# Fitting a nanobody to the helical face of a DUF3303 protein

This site posed a problem of mixed chemistry. Its helices displayed small alanines and larger hydrophobic side chains among acidic and basic ones, so a binder had to cover greasy surface while accommodating charges of both signs. The target was a DUF3303 domain-containing protein from Chromatiales, and the binder was a nanobody.

Target sequence: MKYLITISSRIGTEVPKPNDPPKLFAAVQAWNQLGLDEGRFDCVYGFSAGRGGVSIVNADSHEDLMRILRSSPMYHFANYDIQSLCDINTFWDIHLEAIS

Starting nanobody: EVKLVESGGGLVQPGGSLRLSCAASGSTFPLVVMGWYRQTPGKQRDLVADIYLEVLENYGDSVKGRFTISRDNTKNTVYLQMNSLKPEDTAVYYCYGYDSYDRDYWGQGTQVTVSS

Predicted structure:
């Protein structure tokens, strides 16, 4: 199953702040690359204006998705907006069937 | 299935050094966290050190400055260099692993004994 994950950073809104931001950000970068390499993420992009990003995550269940997100070094510093995705061709097949 | 295999334990005199190794098998990708816990009889396991991928290291207060954790993700292996060993470091040392799905893994443990 595919999920659109929109991530917004809470850094700068929470106290206490991360202990070592450069190392934290490097760990997030490495975690993202690991997910891309494993096929766990289809894509990962940051917002050009900062403070967040977006990814498409492959998970076998909502519970697996929860576990994947918890493994991120950013988990305690982020809010997640989660949207389930379906195949776009199947989406149109179903809608076309419904109006025939 | 992930398996953790420790090596490098043994008997050493106070002030001596040991290097522990732990290799993870059964995973095609690096574990997210690898590390070491230790346990003495009748007590719970205490964190000695862990490392997030190759970047973020954490140490227990009693070992800071004496122990160094490192890992080689190409070999899926974590190392613990233990210097200036004290009798208080005597324990069973367990390899710890954590994957991208929030699952924990434990080795069988290796005995470290610091005694004159």
């Amino acid at each position: 199953m595919k999920y659109l994950i929109t991530i917004s950073s809470r850094i700068g809104t929470e106290v206490p702040k991360p202990n070592d931001p450069p190392k934290l950000f490097a760990a997030v970068q490495a975690w993202n690359q690991l997910g891309l390499d494993e096929g766990r993420f289809d894509c990962v992009y940051g917002f050009s204006a900062g403070r967040g990003g977006v990814s498409i995550v492959n998970a076998d269940s909502h519970e697996d998705l929860m576990r994947i997100l918890r493994s991120s070094p950013m988990y305690h510093f982020a809010n997640y907006d989660i949207q389930s995705l379906c195949d776009i061709n199947t989406f149109w097949d179903i809608h076309l069937e419904a109006i025939s | 299935e992930v398996k953790l295999v420790e090596s490098g334990g043994g008997l050493v005199q106070p002030g001596g050094s040991l290097r522990l190794s732990c290799a993870a098998s059964g995973s095609t990708f690096p574990l997210v966290v690898m590390g070491w816990y230790r346990q003495t009889p009748g007590k719970q396991r205490d964190l000695v050190a862990d490392i997030y991928l190759e970047v973020l290291e954490n140490y227990g207060d009693s070992v800071k400055g004496r122990f160094t954790i490192s890992r080689d993700n190409t070999k899926n292996t974590v190392y613990l260099q233990m210097n200036s060993l004290k009798p208080e470091d005597t324990a069973v040392y367990y390899c710890y692993g954590y994957d991208s799905y929030d699952r924990d893994y434990w080795g069988q443990g290796t005995q470290v004994t610091v005694s004159s």

All structures and outcomes here came from computation, and none from laboratory measurement. Residues are numbered sequentially along each chain, without an antibody numbering scheme. Each step tested one nanobody mutation against the baseline, meaning the best design up to that point.

## 1. Y98F

Y98F was expected to weaken binding, so the baseline stayed. In CDR3, Y98 had rested against target S71, whereas the variant could not be placed reliably. Phenylalanine lacks only the hydroxyl, suggesting that this group mattered, although the starting contacts did not show why.

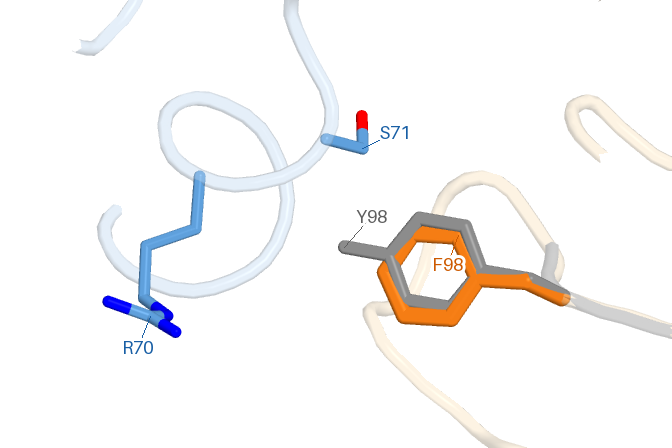
Y98F overlaid on the baseline pose near target R70 and S71, with the old side chain gray, the new one orange and target residues blue. Throughout, dashed lines are the polar contacts of just the one model drawn; the description keeps to bonds found in a majority of the models.

## 2. V55A

The V55A mutation compromised predicted affinity and was dropped. V55, in CDR2, had touched target K23 and A26. Alanine may have been too short to reach them, but the variant's placement was too uncertain to tell.

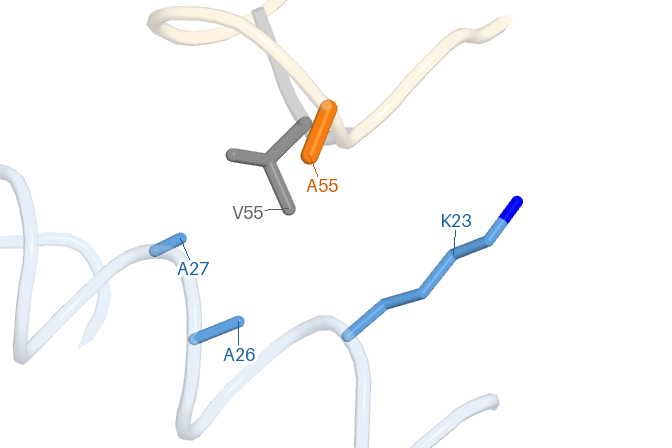
V55A overlaid on the baseline pose near target K23, A26 and A27.

## 3. V55Y

When V55Y was introduced, the modelled complex was weaker, and valine stayed. No dependable binding arrangement emerged. With both smaller and larger replacements losing, the space beside target K23 and A26 seemed to suit valine's size.

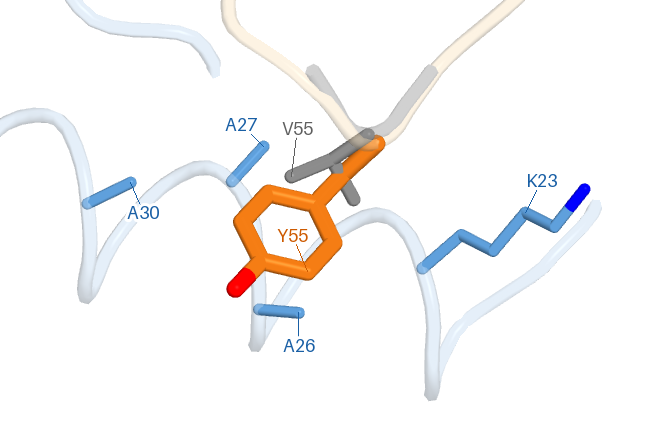
V55Y overlaid on the baseline pose near target K23, A26, A27 and A30.

## 4. D102S

Put simply, D102S was predicted to make the binder stick more tightly, and it entered the baseline. In CDR3, D102 had touched target R67 and formed a salt bridge with target R70. Serine gave up the bridge, kept the R67 contact and hydrogen-bonded to the target backbone at R67 and S71. The backbone of binder Y101 also gained a hydrogen bond to R67. These short-range bonds apparently outweighed the charge pair.

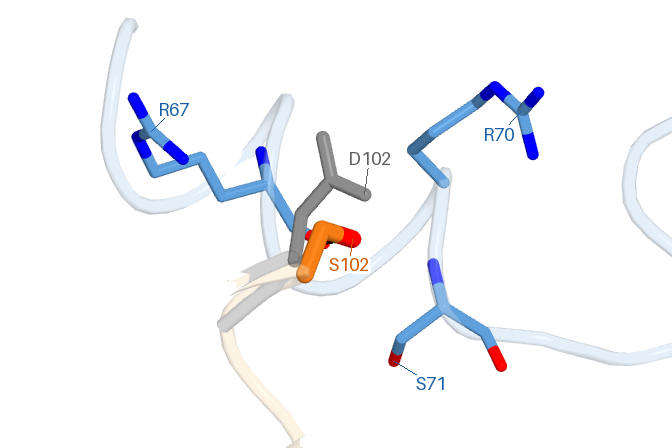
D102S beside target R67, R70 and S71.

## 5. Y52D

With Y52D, binding was likely to be far poorer, so it was rejected. Y52, in CDR2, had lain against target A27, W31 and P73 and hydrogen-bonded to the backbone of target S71. The variant had no trustworthy placement. A short, charged side chain probably suited this nonpolar patch badly.

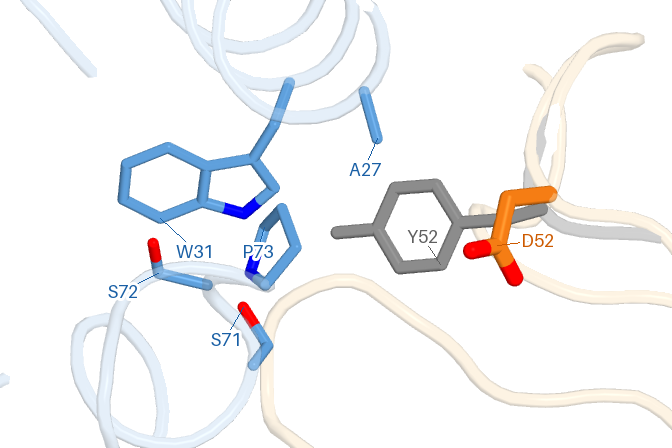
Y52D overlaid on the baseline pose near target A27, W31, S71 and P73.

## 6. Y101T

Y101T was expected to weaken binding greatly and was discarded. In CDR3, Y101 had spanned target R40, D64 and I68, with its backbone bonded to target R67. The variant's position was unresolved, but threonine plausibly lacked the reach to cover that surface.

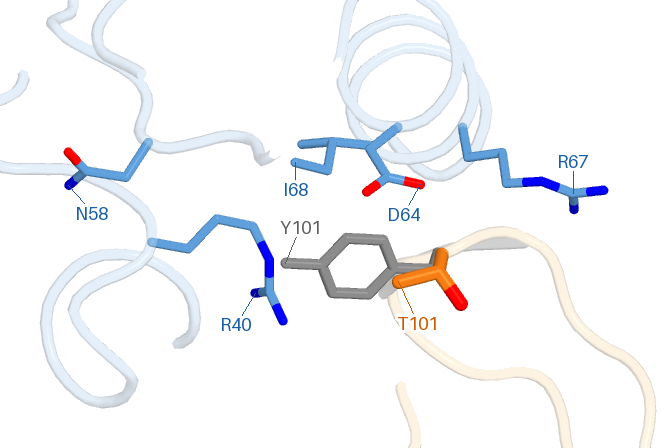
Y101T overlaid on the baseline pose near target R40, D64, R67 and I68.

## 7. L53F

The L53F mutation boosted predicted affinity greatly and joined D102S in the baseline. In CDR2, leucine had reached only target A30, whereas phenylalanine covered target A27, A30, W31 and L34. Alanines leave room on a helix surface, and the flat ring probably filled it while meeting the larger hydrophobic residues alongside.

Other contacts shifted too. Binder L56 gained target L24 and A27, and binder S100 hydrogen-bonded to target E38. Binder Y52 lost its W31 contact and its bond to S71, and binder Y101 lost its backbone bond to R67.

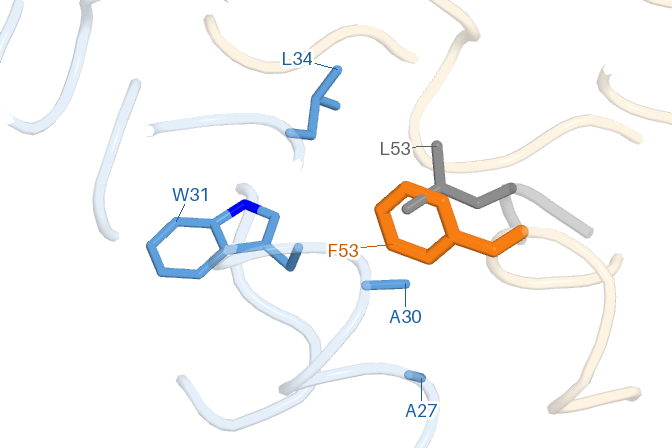
L53F beside target A27, A30, W31 and L34.

## 8. R103F

When R103F was introduced, the computed complex was much weaker, so arginine stayed. R103, in CDR3, had made no consistent target contact. The variant bound in a different orientation, with F103 just grazing target N19. Direct contacts did not explain the loss.

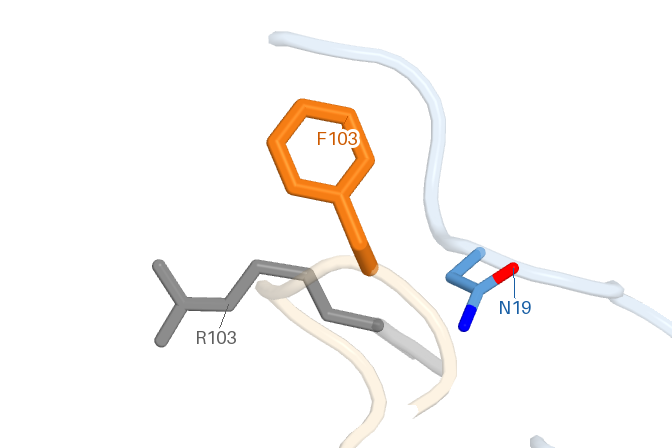
R103F near target N19, with the baseline binder overlaid on the variant's pose.

## 9. Y52W

Put simply, Y52W was predicted to make the binder stick far less tightly, and it was set aside. Y52 had been resting on target P73. Tryptophan instead met target A26, A27 and A30 in an altered binding arrangement. Its larger ring system may not have fitted beside binder F53. Given step 5, this position seemed to need both nonpolar surface and the proper size.

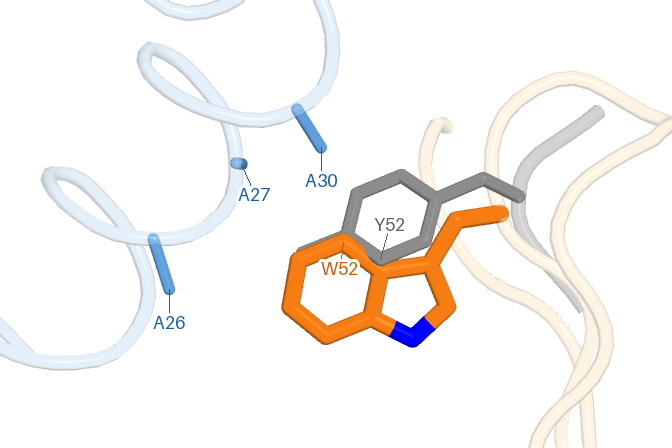
Y52W near target A26, A27 and A30, with the baseline binder overlaid on the variant's pose.

## 10. F29Y

With F29Y, binding was likely to be much poorer, leaving the baseline unchanged. F29, in CDR1, had nestled against target L34, D37 and E38. The variant shifted on the target, and Y29 found no lasting contact. The added hydroxyl may have been hard to accommodate, even near acidic residues.

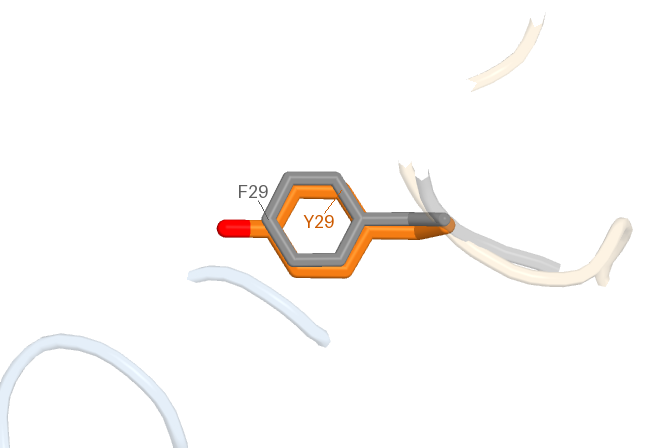
F29Y with the baseline binder overlaid on the variant's pose and no target residue close enough to draw.

## 11. S102G

S102G was expected to weaken binding and was not kept. Glycine only brushed target R67, R70 and S71, losing serine's hydrogen bonds to the target backbone. This suggested that serine's advantage over aspartate involved its hydroxyl as well as its small size.

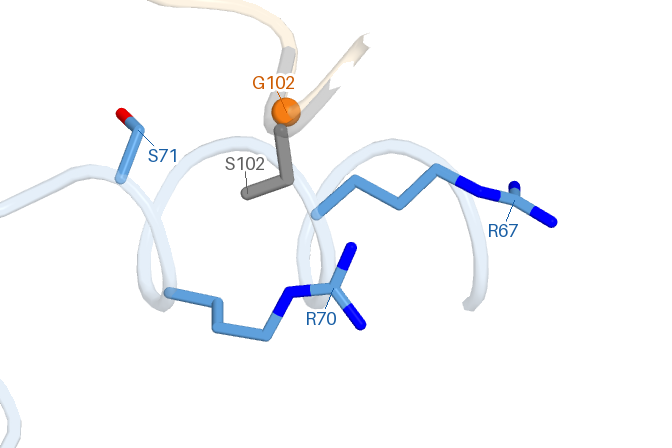
S102G beside target R67, R70 and S71.

## 12. V55G

The V55G mutation severely compromised predicted affinity and was dropped. V55 had by then settled against target A26 and A27, and the variant could not be positioned with confidence. Glycine presumably removed that nonpolar contact and may also have loosened CDR2.

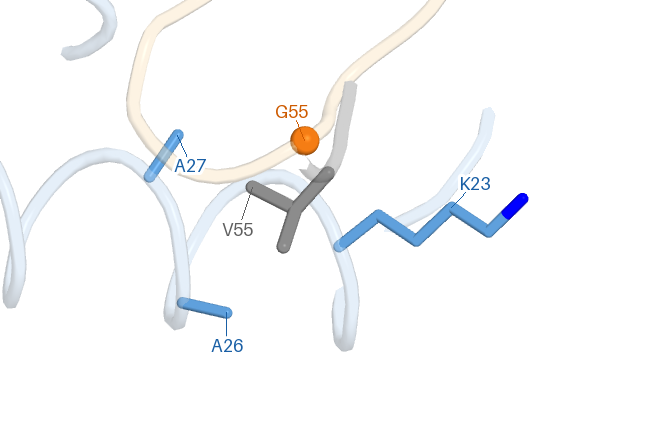
V55G overlaid on the baseline pose near target K23, A26 and A27.

## 13. Y101R

When Y101R was introduced, the modelled complex was weaker, so tyrosine remained. Y101 had touched target R40 and I68. Arginine lay along target D64, R67 and I68, forming a salt bridge with D64 and a backbone hydrogen bond to R67, but it brought positive charge close to target R40.

Binder R103 also approached the like-charged target R67. Binder P30 and S102 gained contacts with target E38 and R70, respectively, but binder F29 lost its hold on target L34, D37 and E38. Repulsion and the loss of that hold probably outweighed the gains.

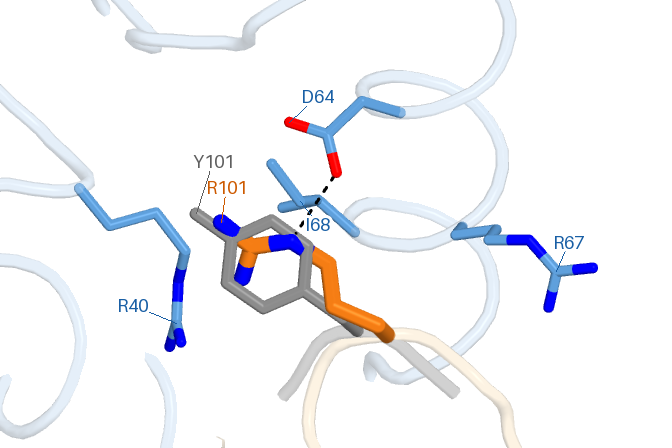
Y101R beside target R40, D64, R67 and I68.

## 14. V55Q

Put simply, V55Q was predicted to make the binder stick much less tightly, and valine was retained. The variant yielded no reliable complex. Glutamine's long, polar side chain was presumably a poor partner for the methyl groups of target A26 and A27, consistent with a preference for compact, branched, nonpolar bulk.

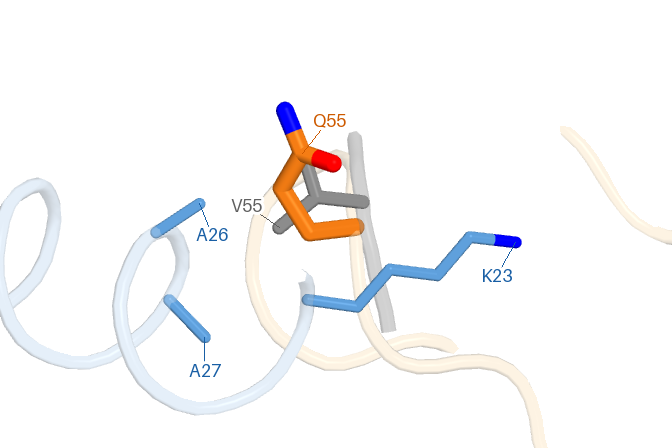
V55Q overlaid on the baseline pose near target K23, A26 and A27.

## 15. Y101M

With Y101M, binding was likely to be better, and the mutation entered the baseline. Methionine kept tyrosine's contacts with target R40 and I68 and added target D64 and R67. It seemed to offer the reach that threonine lacked, more flexibility than tyrosine and none of arginine's charge. The gain came even though binder S100 stopped nestling against target R40 and binder R103 came near that residue's positive charge.

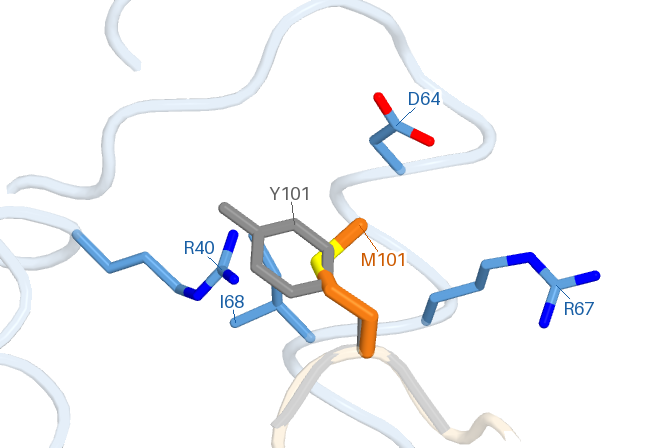
Y101M beside target R40, D64, R67 and I68.

## 16. R103F

R103F, tried on the updated baseline, was expected to weaken binding greatly and was rejected. Although it removed a positive charge near target R40, the binder again adopted a different orientation, and F103 made no persistent contact. As in step 8, the contacts gave no explanation. Arginine may have helped to shape CDR3.

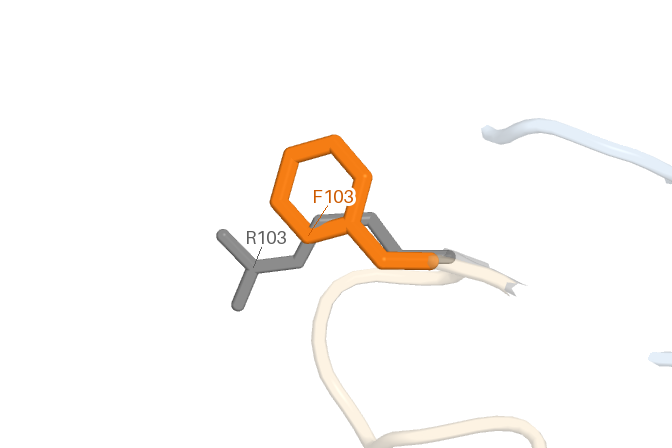
R103F with the baseline binder overlaid on the variant's pose and no target residue close enough to draw.

## What the predictions favored

The best design combined L53F, Y101M and D102S. It had a confidently modelled interface and was predicted to bind far better than the starting nanobody.

Final nanobody: EVKLVESGGGLVQPGGSLRLSCAASGSTFPLVVMGWYRQTPGKQRDLVADIYFEVLENYGDSVKGRFTISRDNTKNTVYLQMNSLKPEDTAVYYCYGYDSMSRDYWGQGTQVTVSS

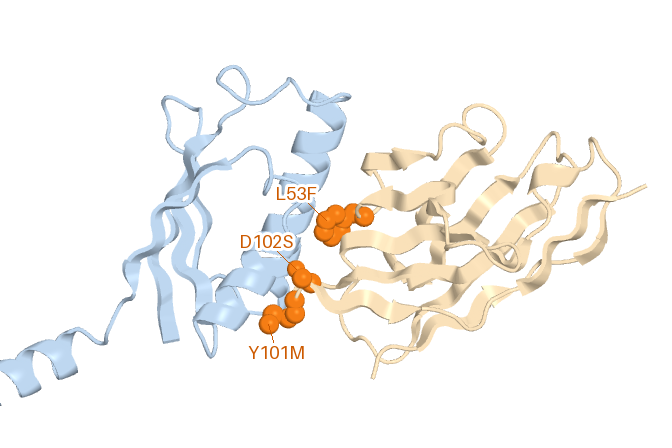
The final complex, with the target pale blue, the binder pale orange and the changed side chains as orange spheres.

Along the target helix running from K23 to E38, the predictions favored closely fitted hydrophobic side chains: binder F53 over target A27, A30, W31 and L34, compact V55 against target A26 and A27, and F29 beside target L34, D37 and E38. Binder L56 and E57, neither of them varied, added nonpolar contact and a salt bridge to target K23, respectively.

Around the target's arginines, they favored neutral side chains: a long, flexible one at binder position 101, and small hydrogen-bonding serine at 102. Binder S100, also untested, bonded to target E38, R40 and S71. Tyrosine was preferred at binder position 52, against target P73, and at 98, where it ended up hydrogen-bonded to the backbone of target R70.

The changes to avoid were shrinking or enlarging binder V55 or Y52, adding a hydroxyl to F29, removing one from Y98 or S102, placing a short or positively charged side chain at 101, and replacing R103 with phenylalanine. At both 101 and 102, the predictions preferred a well-fitting neutral residue to one that formed a salt bridge.